# Tuning a minibinder against a nucleotidyltransferase domain

The surface covered by this 92-residue minibinder ran along a target helix rich in lysine and arginine, across a neighboring strand and onto nearby loops. The target was a nucleotidyltransferase domain-containing protein from Candidatus Acidulodesulfobacterales.

Target sequence: MNNINIQYKDTENTVVILHKAKKIITEEIEKADYKVEAIYLFGSRARGDYKEDSDRDFFVITDKNILKEDMKLMLRSIRRKMADDNISNDVIVKSRYIYENQKRDTGFLSYYVNKKGISL

Starting binder: EDALTKALKAMGMSDEVVKFFTKRFKKNGAEKLADEDDELYDDLFEHVEKISSNKEKRERLESIVSSASSNSDPVVKKALKIIDSIIKQVFL

Here is the predicted structure of the unmutated complex.
Amino acid sequence: MNNINIQYKDTENTVVILHKAKKIITEEIEKADYKVEAIYLFGSRARGDYKEDSDRDFFVITDKNILKEDMKLMLRSIRRKMADDNISNDVIVKSRYIYENQKRDTGFLSYYVNKKGISL
Amino acid sequence: EDALTKALKAMGMSDEVVKFFTKRFKKNGAEKLADEDDELYDDLFEHVEKISSNKEKRERLESIVSSASSNSDPVVKKALKIIDSIIKQVFL
Repeated sequence: MNNINIQYKDTENTVVILHKAKKIITEEIEKADYKVEAIYLFGSRARGDYKEDSDRDFFVITDKNILKEDMKLMLRSIRRKMADDNISNDVIVKSRYIYENQKRDTGFLSYYVNKKGISL
Repeated sequence: EDALTKALKAMGMSDEVVKFFTKRFKKNGAEKLADEDDELYDDLFEHVEKISSNKEKRERLESIVSSASSNSDPVVKKALKIIDSIIKQVFL
């Protein structure tokens, strides 16, 4: 029996959107020779208090620190591919080392992702 | 003075540079802003990075962007979303 999450009004559309976003993020980051170790949904969509036109906020954990020029190019490519698929989005990328250092400090996004993020 | 102008000035931009960025935002329109103007995004990113070591400037920029009320101008809303995304990437 398939589990259907009744809490999500547009569950089928949400699943399609999240699948497309995960694929775009993973492929573009791995083209630059980084590995995606995790992707979390955070923000209003993760909390359940979103509006229909709210962004989907993605927090991505990579295997190693990303060089500044690589970050610019991968974020550029992700933005374009997300826009092509009509995915209103915000994508934040942190290395595993940065995430682990910040996840217990309330001054950083990593803290809130560690507590309330939804693993994709 | 709107929230976008305040944010750009908080990044250390002169009045002349603010006018330059505002003109580019309006030229692109909300739909194409960061998607098709990579130089604009990169320029904003670098300005945010330049203040990232200064706690007072970081907190001021964060406060301006987070306190921005709803704005009916779609270009201003999109520009503030782009700046907010860069803040998250660089500061947070």

Every structure and binding outcome here was computed, not measured. Each variant was built from and compared with the reference, meaning the best design up to that point.

## 1. K81S

The K81S mutation seemed to hurt predicted binding. In the binder's helix 5, K81 had formed a salt bridge with D55 in a target loop. Serine, short and uncharged, made no lasting contact, so the missing charge pair probably explained the drop.

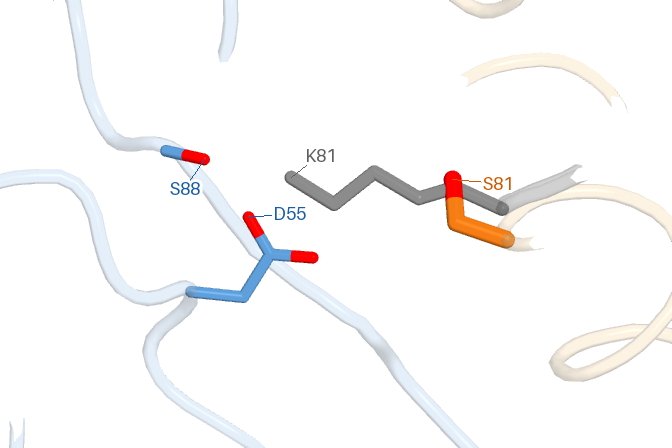
K81S with target D55 and S88, showing the old side chain in gray, the new one in orange and target residues in blue. Dashes in these pictures mark polar contacts in a single prediction; the text goes by what most predictions agree on, which may be fewer bonds.

## 2. Y41S

The verdict on Y41S was sharply reduced predicted binding. From helix 3, the binder's Y41 had rested against target R79, and without it the model found no reliable placement for the binder. A broad ring can cover an arginine side chain in a way that serine cannot.

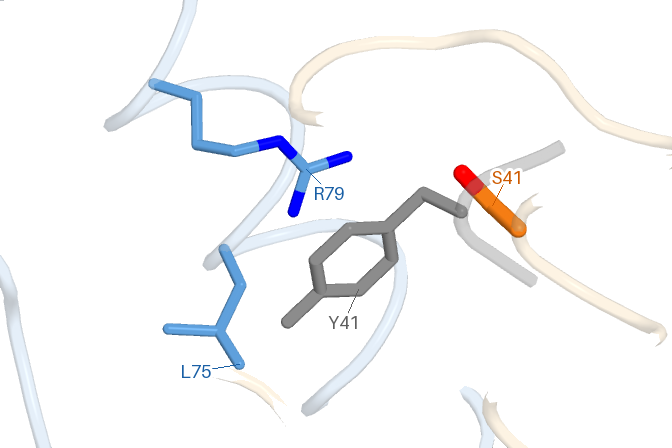
Y41S overlaid on the reference pose, with target L75 and R79.

## 3. E46V/L92E

E46V/L92E against the reference gave the reference a large predicted advantage. Binder E46 in helix 3 had paired with target K72, while the terminal L92 had hydrogen-bonded to target L109, backbone to backbone. The variant had no dependable pose, and either mutation could have been responsible.

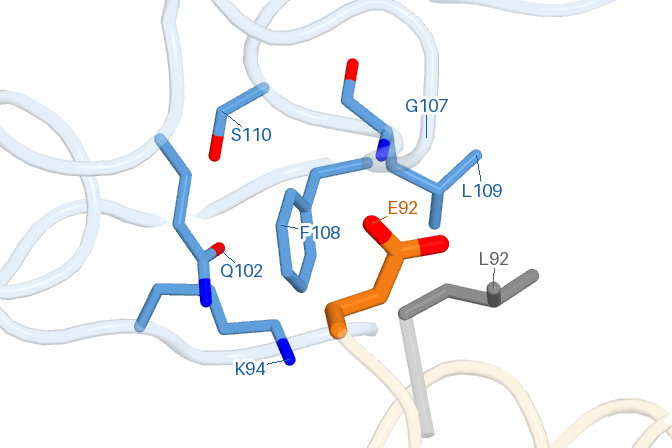
L92E overlaid on the reference pose, with target K94, Q102 and G107 through S110.

## 4. Y41R/K81R

Carrying Y41R/K81R, the binder was predicted to hold the target far more weakly, and its position became uncertain. Arginine kept the charge that binder K81 had offered target D55, but at position 41 it put a positive charge where the ring had met target R79. Repulsion there was plausible, though not tested alone.

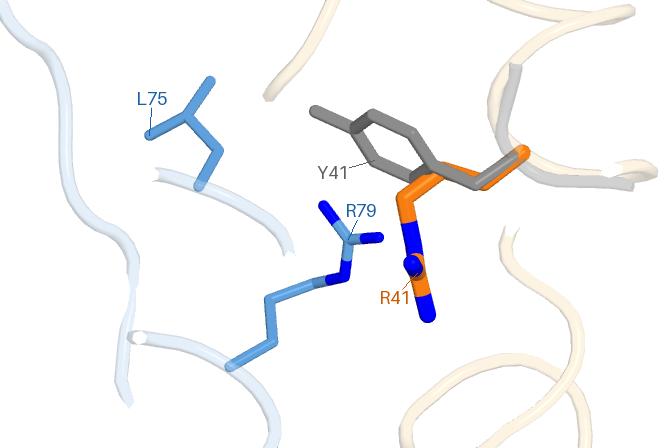
Y41R overlaid on the reference pose, with target L75 and R79.

## 5. V18I/Q89S

The predicted affinity of V18I/Q89S came out far behind, with no convincing pose. Binder V18 in helix 2 had made no regular target contact. Q89 in helix 5 had touched target M71, L75 and I92, hydrogen-bonded to the backbone of V93, and used its own backbone to bond with K94. Serine may have been too short here, although V18I could also have disturbed the fold.

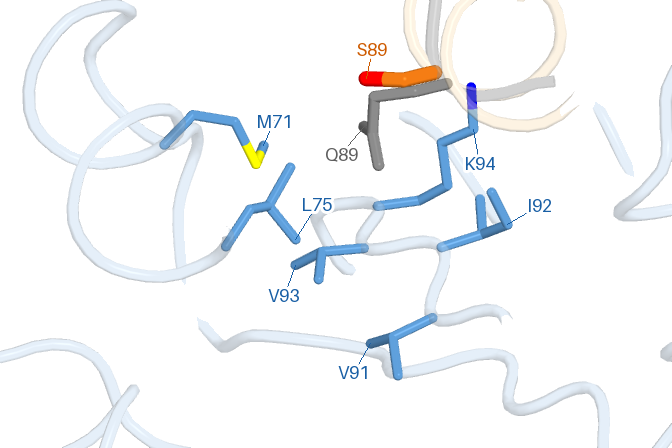
Q89S overlaid on the reference pose, with target M71, L75 and V91 through K94.

## 6. L33A

Relative to the reference, L33A strengthened the modelled association. Neither side chain at this binder loop position made steady contact with the target. Nearby, binder A34 lost its backbone hydrogen bond to target R79, and binder D35 lost contact with target A83. The contacts did not explain the gain, but L33A was carried forward.

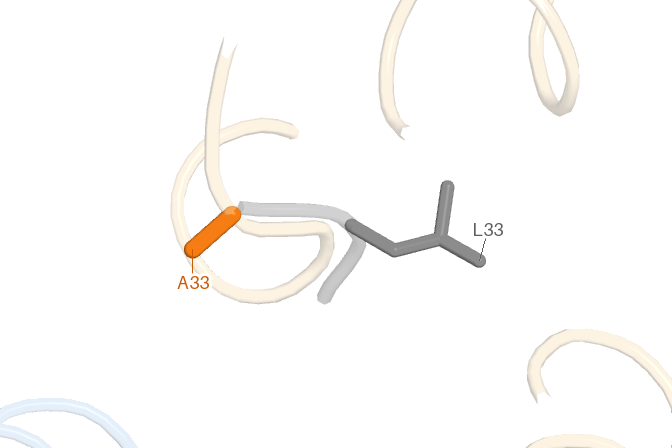
L33A, with no target residue near enough to draw.

## 7. Y41K/Q89W

The Y41K/Q89W change seemed to hurt predicted binding badly, leaving no trustworthy pose. Lysine replaced the binder's ring with a positive charge beside target R79. Tryptophan put a bulky ring where binder Q89 had bonded to the target strand at V93. Either could have been disruptive.

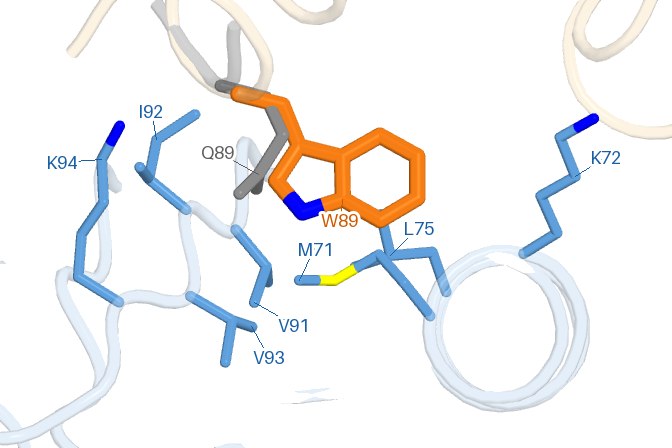
Q89W overlaid on the reference pose, with target M71, K72, L75 and V91 through K94.

## 8. S85V

The computed verdict on S85V was reduced binding. The binder's S85 in helix 5 had hydrogen-bonded to target D90, whereas valine only leaned against it. D90 also switched its salt bridge from binder K88 to K81. A nonpolar side chain was probably a poor neighbor for this carboxylate.

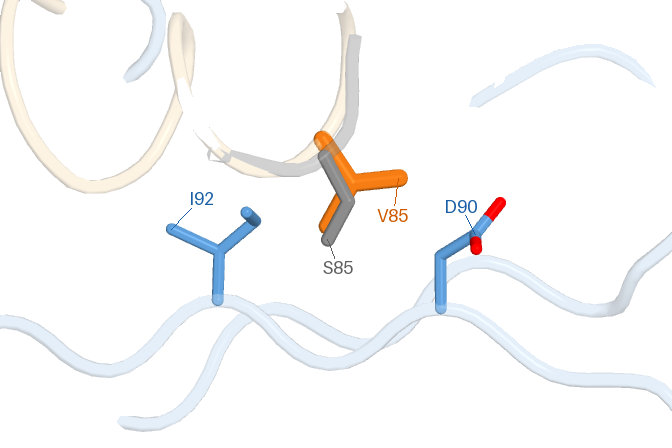
S85V with target D90 and I92.

## 9. E59D/I82M

Between E59D/I82M and the reference, the predicted advantage went to the variant. Binder positions 59 in helix 4 and 82 in helix 5 had no persistent target contacts before or after. The effect may have come from within the binder, but the contacts gave no explanation and neither mutation was tested alone. Both joined L33A in the reference.

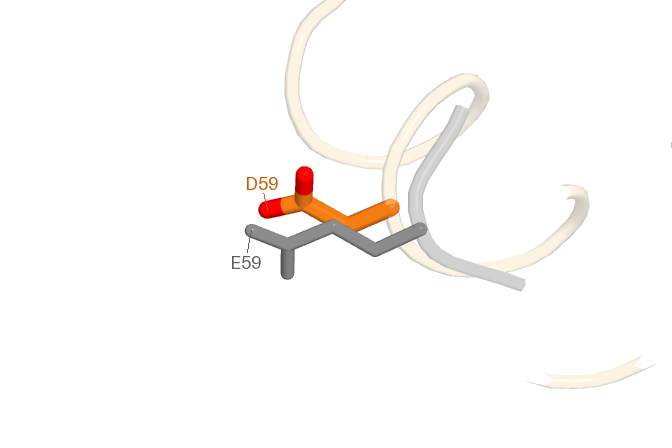
E59D, with no target residue near enough to draw.

## 10. E46W

With E46W, the binder formed a much weaker predicted interaction than the reference did. Binder E46 had been forming salt bridges with both K68 and K72 on the target helix, and tryptophan found no stable contact. These lysines apparently needed an opposite charge more than extra hydrophobic surface.

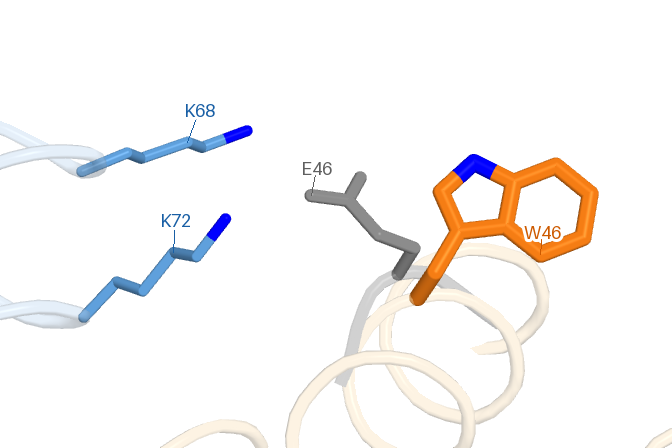
E46W with target K68 and K72.

## 11. K88F/L92N

The modelled affinity of K88F/L92N fell well behind, and the binder could not be placed reliably. Its K88 in helix 5 had paired with target D90, lain against I92 and L109, and made a backbone hydrogen bond to K94. Phenylalanine removed the charge and added bulk, while asparagine replaced the leucine whose backbone had bonded to target L109. Their effects could not be separated.

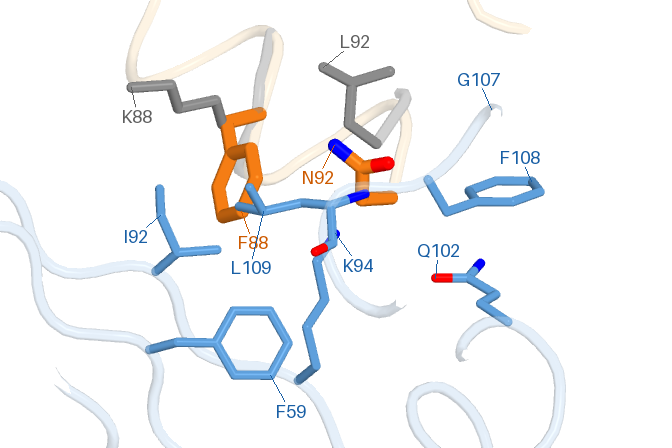
K88F/L92N overlaid on the reference pose, with target residues including I92, K94, F108 and L109.

## 12. S85H

S85H left the predicted association about the same. In place of serine's bond to target D90, histidine hydrogen-bonded to the backbone of target V91 and touched I92. Together with the valine result, this suggested that binder position 85 needed a hydrogen bond but had a choice of partners. The reference kept serine.

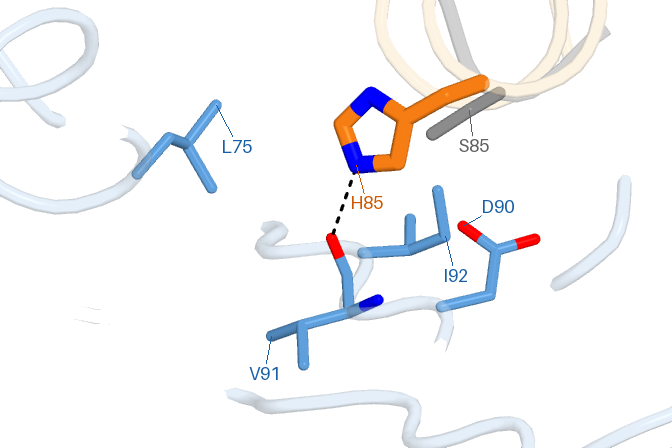
S85H with target L75, D90, V91 and I92.

## 13. L92Y

The L92Y mutation seemed to do heavy damage to predicted binding. Tyrosine sat against target L109 and bonded through its backbone to target K94, but the backbone pairing with L109 was gone. Binder K88 also lost its bond to K94, and binder D35 its salt bridge to target R80. The larger terminal residue may have shifted the binder's seating.

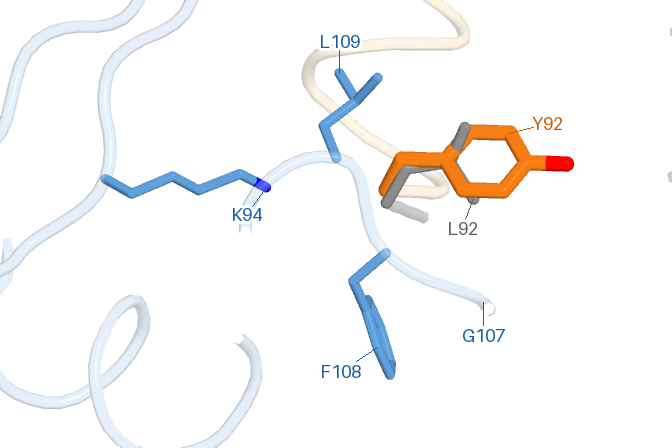
L92Y with target K94, G107, F108 and L109.

## 14. L92F

For L92F, the computed verdict was reduced binding, though less severely than with tyrosine. Phenylalanine only grazed target K94, Q102, G107, F108 and L109. Both aromatic replacements lost the backbone bond to L109, suggesting that a ring kept the binder's tail from settling against this part of the target.

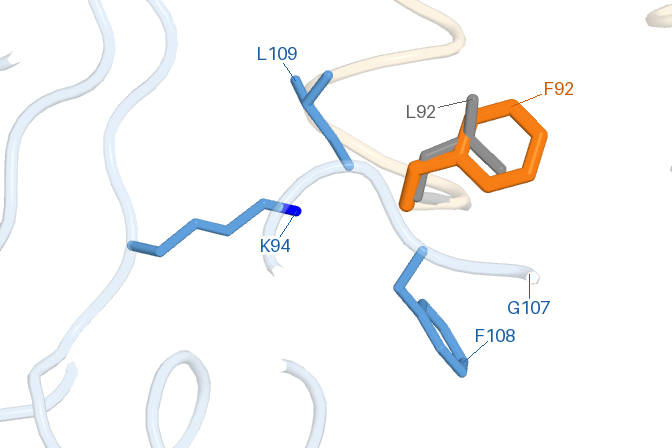
L92F with target K94, G107, F108 and L109.

## 15. A34S/Q89N

Set against the reference, A34S/Q89N took the advantage in predicted binding. In the binder's loop, S34 brushed target R80, where alanine had no longer made steady contact. N89 gave up glutamine's contact with target M71, kept those with I92, V93 and K94, and added a hydrogen bond to the backbone of V91. Binder F45 also settled against target K68, M71 and K72, while binder K88 lost its salt bridge to D90.

The shorter amide may have fitted the strand better and let helix 3 approach, but neither mutation could be credited alone. Both were carried forward.

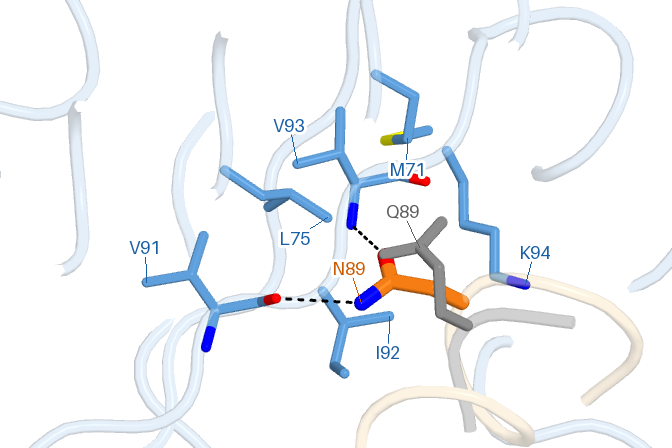
Q89N with target M71, L75 and V91 through K94.

## 16. E49I/K88E

Carrying E49I/K88E, the binder was expected to bind far more weakly and had no well-defined pose. E49 in helix 3 had lain against target K68 and formed a salt bridge that isoleucine could not make. Binder K88 had still been contacting target I92, L109 and K94, and glutamate would bring a negative charge near target D90. Either change could have contributed.

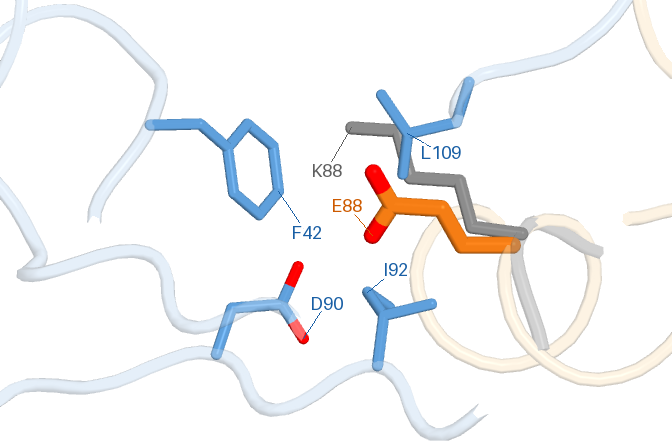
K88E overlaid on the reference pose, with target F42, D90, I92 and L109.

## 17. E49R

The predicted affinity of E49R came out behind the reference. Arginine still touched target K68, but the salt bridge became a meeting of like charges, the likely cause of the decline. Binder F45 also lost contact with K68, and a new backbone hydrogen bond from binder S34 to target R80 evidently did not compensate.

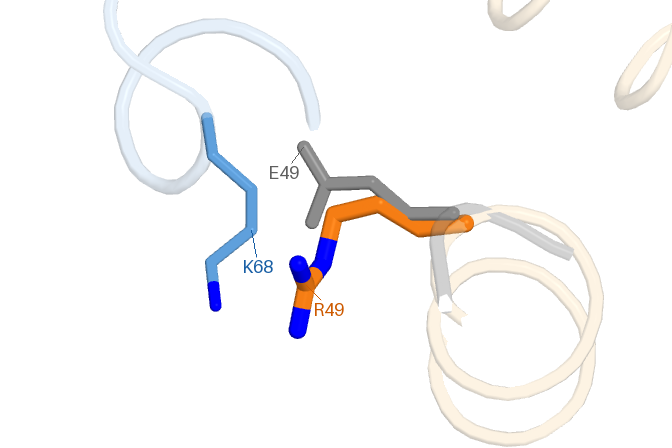
E49R with target K68.

## What this target wants from a binder

The best design came from variant 15 and carried L33A/A34S/E59D/I82M/Q89N. Its predicted binding was far better than that of the starting design, and its interface was modelled with confidence.

Final binder: EDALTKALKAMGMSDEVVKFFTKRFKKNGAEKASDEDDELYDDLFEHVEKISSNKEKRDRLESIVSSASSNSDPVVKKALKMIDSIIKNVFL

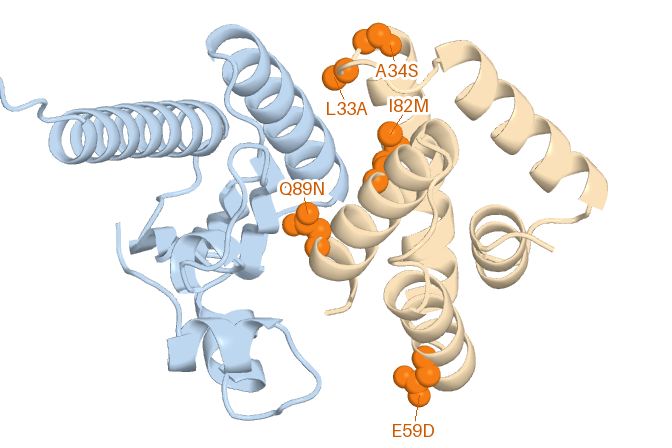
The final complex, with the target in pale blue, the binder in pale orange and the mutated side chains as orange spheres.

Along the target's basic helix, the predictions favored acidic partners. Binder E46 and E49 met K68, with E46 also reaching K72, while D35, D38, E39 and D42, never mutated, paired with R76, R79 and R80. Aromatic rings filled in between, with binder Y41 against target L75 and R79, and F45 against K68, M71 and K72.

Around the target strand, the predictions favored a positive K81 for target D55, a hydrogen-bonding serine or histidine at 85, and an amide at 89 to meet the target backbone. The binder's K88 and L92 completed the interface around target L109. Positions without direct contacts also mattered, for reasons that stayed unclear.

The predictions disfavored serine at 41 or 81, tryptophan at 46, a positive charge at 49, valine at 85 and aromatic rings at 92.